Tuning a nanobody against a Clostridium helix-turn-helix protein

Our target is a DNA-binding helix-turn-helix protein from Clostridium, or possibly one domain of it: MEILTLGEKIKRRRKELDMTLKDLAADRITPGQISLVESGRSNPSMDLLEYLAGALKTSTEYLMESEETQAEKICMYYEQMAEAYILTEDYITAEKYIENAMFYAEKYNLEYRKAKNLHLRATIHKRKR

Our starting binder is a nanobody, numbered sequentially along its chain: QVKLQQSGGGLVQPGGSLRLSCAASESISSSSLVGWYRQAPGNQRELVATILPDGSTAYADSVKGRFTISRDNAKNTVYLQMNNLEPGDTAVYYCNLLRPYSPPEAEFYWGQGTQVTVSS

Every structure and binding effect here is computed, not measured.

The first mutant makes two swaps in the binder's CDR3, Tyr101 to Phe and Phe108 to Asn, and is expected to enhance affinity. Without its hydroxyl, residue 101 loses a hydrogen bond to target Glu65; it also leaves Gln70, Lys73 and Ile74, keeping Met1. Residue 108 trades packing against target Lys73, Met76, Tyr77 and Gln80 for a hydrogen bond to Gln80. That pairing of amides may help, though the contacts hardly explain the gain. This becomes the reference, the design we build on and compare against.

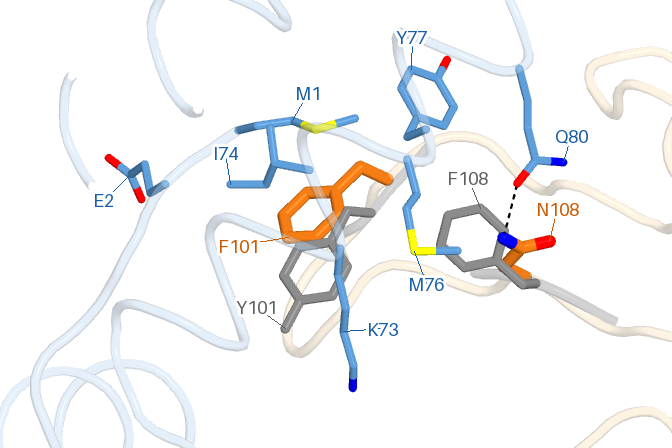
Tyr101 to Phe and Phe108 to Asn near target Met1, Lys73 and Gln80, with old side chains gray, new ones orange and target residues blue. These views use one predicted model apiece and draw its polar contacts as dashes; only those that persist from model to model count as bonds in the text.

Next we swap Leu98 to Phe and Pro104 to Ala, both in CDR3. The pair is expected to reduce affinity. Leu98 lies against target Tyr77, Gln80 and Met81, whereas the bulkier ring reaches Met76 in place of Met81. Ala104 gives up proline's packing and backbone hydrogen bond with target Tyr62. Either loss could matter, and we keep the reference.

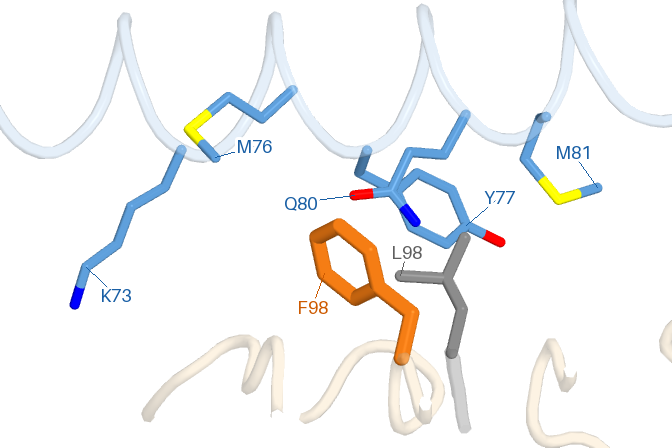
Leu98 to Phe beside target Met76, Tyr77, Gln80 and Met81.

Now take Thr50 to Val in CDR2, with Phe101 back to Tyr. Affinity is expected to stay about the same. Valine, shaped much like threonine, still rests on target Ala84. Tyrosine recovers its hydrogen bond to target Glu65 and its contacts with Gln70, Lys73 and Ile74, so a busier interface need not be a better one. Neither swap is kept.

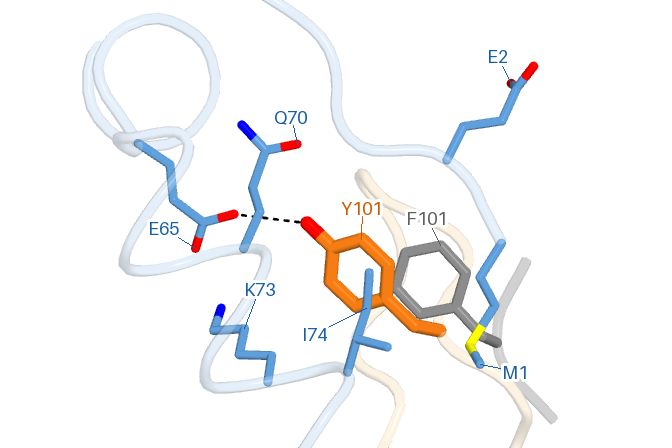
Phe101 to Tyr among target Met1, Glu65, Gln70, Lys73 and Ile74.

Swapping Leu52 to Val in CDR2 and Ala106 to Arg in CDR3 is expected to enhance affinity. The smaller valine preserves leucine's contacts with target Ala84, Tyr85 and Thr88, while neighboring Pro53 now meets target Met81 and Tyr85. Perhaps less bulk lets the loop settle closer. Residue 106 has no lasting contact before or after, but we cannot separate the two effects. Both swaps enter the reference.

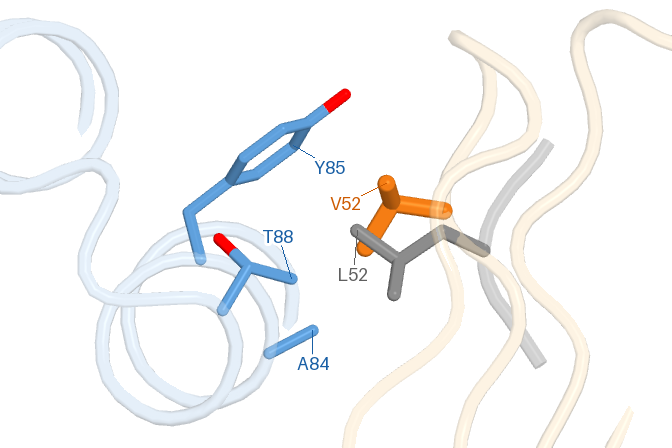
Leu52 to Val against target Ala84, Tyr85 and Thr88.

What about Leu98 to Asn together with Phe101 to Tyr? This mutant is expected to reduce affinity. Asn98 forms a hydrogen bond to target Gln80 but loses Met81. Phe101 by now touches target Met1, Lys73, Ile74 and Tyr77; tyrosine exchanges Tyr77 for Gln70 and bonds to Glu65. Since tyrosine appeared in a neutral pair earlier, the likelier cost is lost hydrophobic packing at binder position 98. The reference stands.

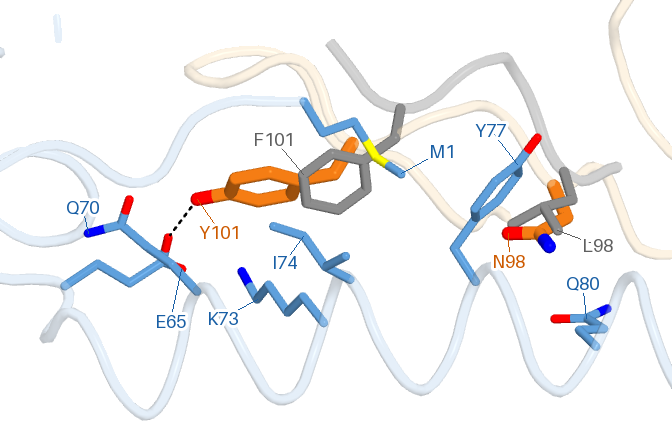
Phe101 to Tyr and Leu98 to Asn, with target Glu65, Tyr77 and Gln80.

Pairing Asp54 to Leu in CDR2 with Leu98 to Phe is expected to reduce affinity sharply. Asp54 sits near target Asp90, so removing its charge looks attractive, but leucine finds no stable partner. Phe98 again trades target Met81 for Met76, and binder Phe101 slips off target Lys73. An unburied leucine may compound a poorly fitting ring. We discard both.

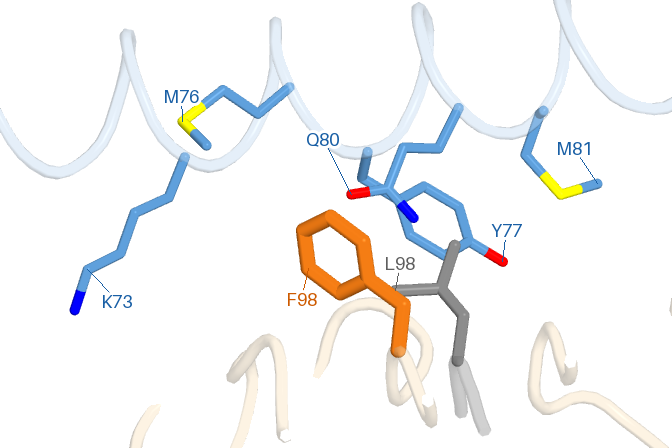
Leu98 to Phe with target Lys73, Met76, Tyr77, Gln80 and Met81.

Further along CDR3, we swap Pro104 to Gln and Asn108 to Pro, which is expected to enhance affinity. Both positions actually give something up: residue 104 leaves target Tyr62, and residue 108 loses its hydrogen bond to target Gln80. But the binder's Arg106 now lies against target Tyr62 and Glu65, forming a salt bridge with the glutamate. Proline restricts the backbone, so relocating it plausibly reshapes the loop and delivers the arginine. This is our new reference.

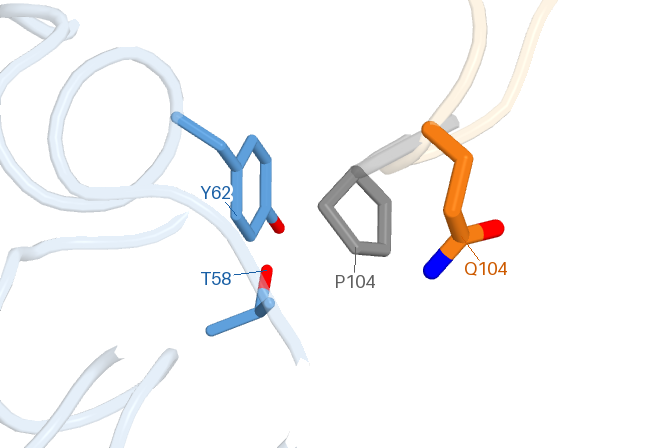
Pro104 to Gln near target Thr58 and Tyr62.

The next mutant carries Leu98 to Asn and Arg106 to Leu, and is expected to reduce affinity. Asn98 bonds to the backbone of target Tyr77 but again misses Met81. Leu106 touches target Glu61 and Tyr62, and its backbone bonds to Lys73, yet it cannot replace the salt bridge to Glu65. Another bridge, from binder Glu107 to target Lys73, also disappears. The new hydrogen bonds apparently fall short, and the reference is unchanged.

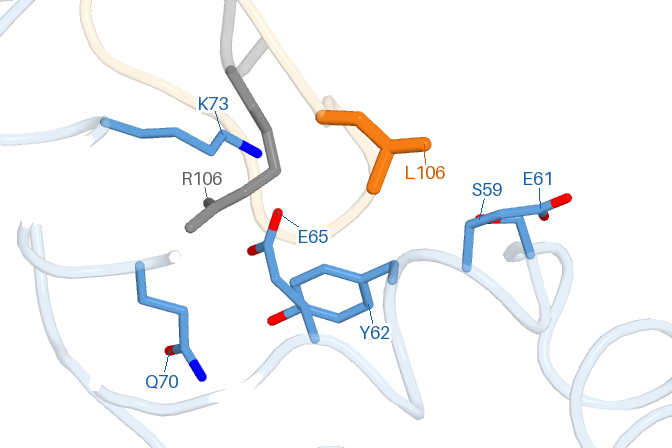
Arg106 to Leu beside target Glu61, Tyr62, Glu65 and Lys73.

Still in CDR3, consider Phe101 to Met and Glu107 to Tyr. Together they are expected to reduce affinity. The flexible methionine keeps target Met1, Ile74 and Tyr77, and finds Tyr78 instead of Lys73. Tyr107 only grazes target Lys73, where glutamate made a salt bridge, and binder Arg106 lets go of target Tyr62 and Glu65. Losing both charge pairs is a plausible cause. Neither swap goes forward.

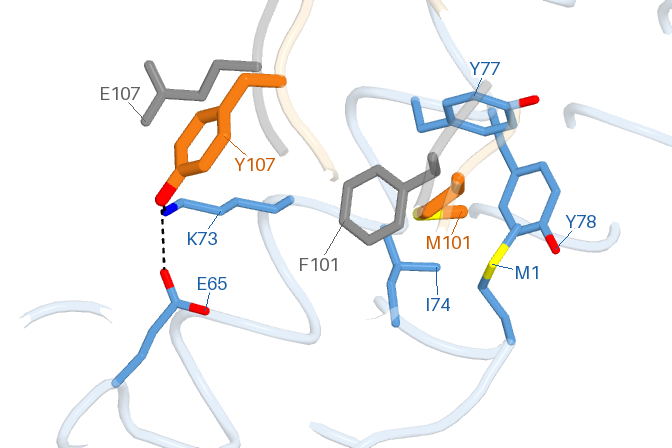
Phe101 to Met and Glu107 to Tyr around target Lys73, Ile74, Tyr77 and Tyr78.

With Ala58 to Val in CDR2 and Pro108 to Ala in CDR3, we expect a large reduction in affinity. Ala58 fits against target Leu87 and Thr88; valine keeps only Leu87. Residue 108 loses its faint touch on target Gln80. The whole binder shifts, making some new contacts but pulling its framework Leu47 off target Leu87 and its Thr50 off target Ala84. Crowding by valine, a looser CDR3, or both could be responsible. We stay with the reference.

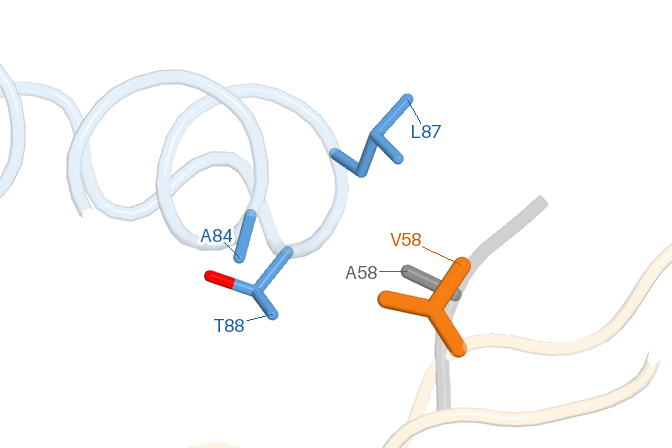
Ala58 to Val next to target Ala84, Leu87 and Thr88.

Now we swap Val52 to Ser and Arg106 to Ala. This is expected to reduce affinity greatly. The small, polar serine leaves target Ala84 and Tyr85 and scarcely reaches Thr88. Ala106 touches target Tyr77, but the Tyr62 packing and Glu65 salt bridge are gone. The mutant probably weakens two separate anchors at once, and we set it aside.

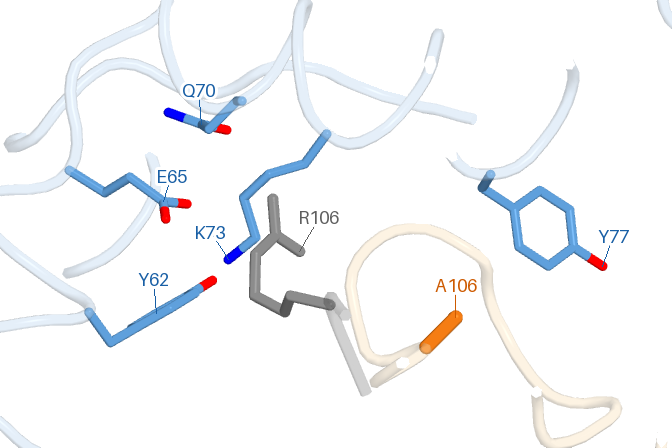
Arg106 to Ala with target Tyr62, Glu65 and Tyr77.

Tyr59 to Gln in CDR2, combined with Arg99 to Lys in CDR3, is expected to leave affinity essentially unchanged. Before and after, residue 59 only brushes target Leu87 and residue 99 only brushes target Tyr77, which suggests both are peripheral. A salt bridge appears between binder Asp61 and target Arg127 without evident net benefit, so the reference stays.

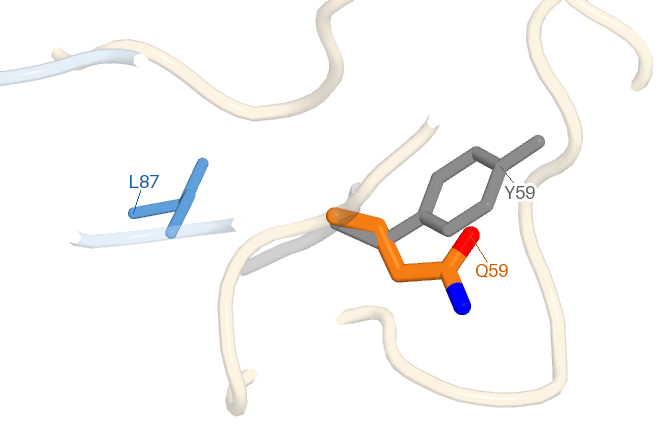
Tyr59 to Gln beside target Leu87.

We turn to CDR1 with Leu33 to Tyr, accompanied by Tyr59 to Asn. The expected result is reduced affinity. Tyr33 covers the same target residues as leucine, Gln80, Met81 and Ala84, and Asn59 remains marginal at target Leu87. Binder Asp61 again pairs with target Arg127, while binder Arg106 loses its packing against target Glu65. These modest changes do not clearly explain the outcome. Both swaps are dropped.

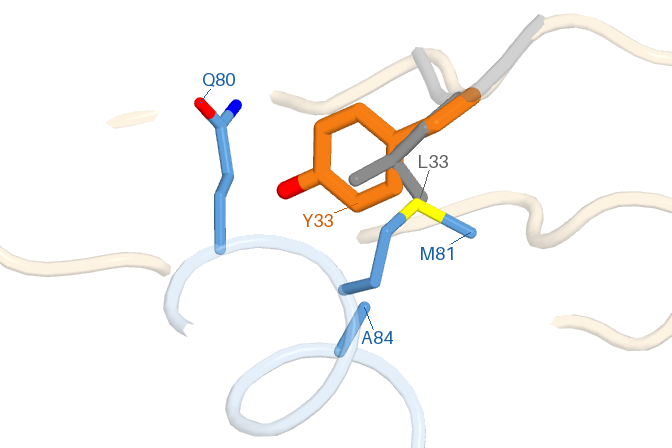
Leu33 to Tyr against target Gln80, Met81 and Ala84.

Another mutant swaps Tyr59 to Trp and Pro108 to Leu, and is expected to reduce affinity. Locally little changes, as the two positions still just skim target Leu87 and Gln80, respectively. However, although the binder's Asp61 bridge appears again, its Arg106 disengages from target Tyr62 and Glu65. That fits the idea that Pro108 works through loop shape, though tryptophan may contribute. We retain the reference.

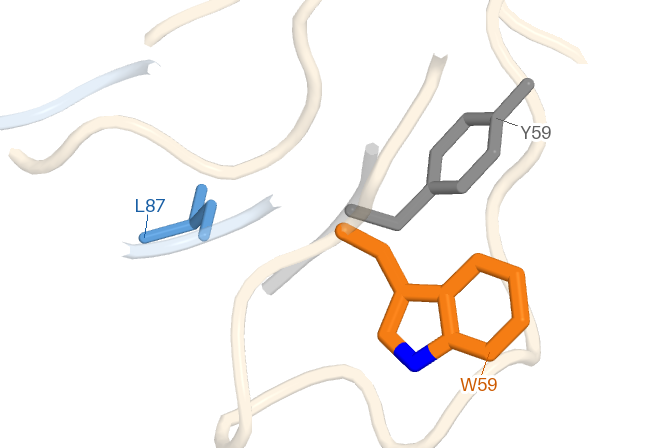
Tyr59 to Trp near target Leu87.

Within CDR2, swapping Asp54 to Gly and Ala58 to Leu is expected to reduce affinity severely. In the reference, Asp54 lies near target Asp90 and Ala58 nestles against target Leu87 and Thr88. The mutant cannot be placed reliably on the target, so we have no new contacts to read. Glycine may loosen the loop, and leucine may be too large for alanine's space. Neither is adopted.

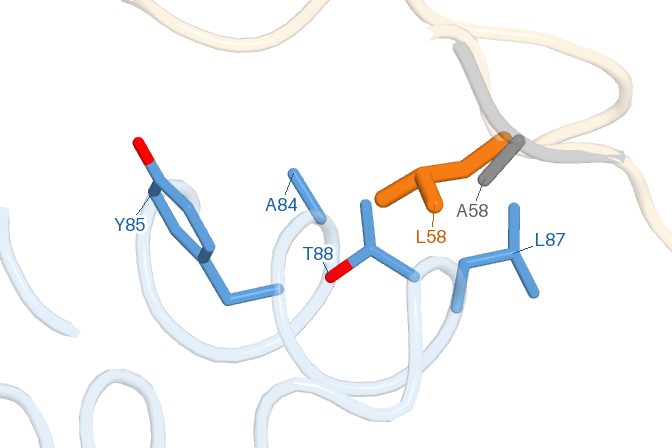
Ala58 to Leu, overlaid on the reference pose, with target Ala84, Tyr85, Leu87 and Thr88.

Our best design is therefore the seventh mutant, which differs from the start by Leu52 to Val, Tyr101 to Phe, Pro104 to Gln, Ala106 to Arg and Phe108 to Pro. Together these are expected to enhance affinity greatly, and the interface is predicted with confidence.

Here is its sequence: QVKLQQSGGGLVQPGGSLRLSCAASESISSSSLVGWYRQAPGNQRELVATIVPDGSTAYADSVKGRFTISRDNAKNTVYLQMNNLEPGDTAVYYCNLLRPFSPQEREPYWGQGTQVTVSS

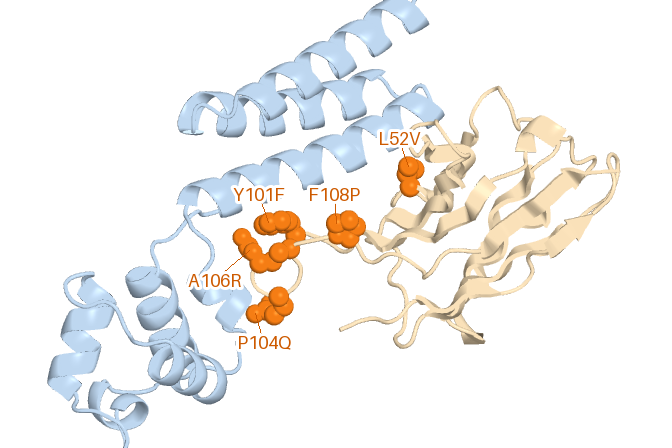
The whole final complex, with the target pale blue, the binder pale orange and side chains that differ from the start as orange spheres.

So what does this target want? Along its helical face from Tyr77 to Thr88, the predictions favor compact, nonpolar binder side chains: Leu33 and Leu98 at target Met81, Val52 and Pro53 at target Tyr85, and little Ala58 at target Leu87 and Thr88. The binder's Leu47 and Thr50 extend that surface, while its Tyr37 and Asn96 offer hydrogen bonds to target Gln80.

In CDR3, they favor Phe101 against target Met1, Ile74 and Tyr77, along with complementary charges: Arg106 for target Glu65 and Glu107 for target Lys73. The binder's Gln104 and Pro108 seem to help by positioning the loop.

Because the swaps come in pairs, lessons about single positions remain inferences. With that caution, the predictions argue against enlarging binder residue 33 or 58, putting a ring or an amide at 98, making 52 small and polar, or breaking the CDR3 salt bridges. They also favor leaving the binder's Asp54 and Pro108 in place, even though one faces a like charge and the other hardly meets the target.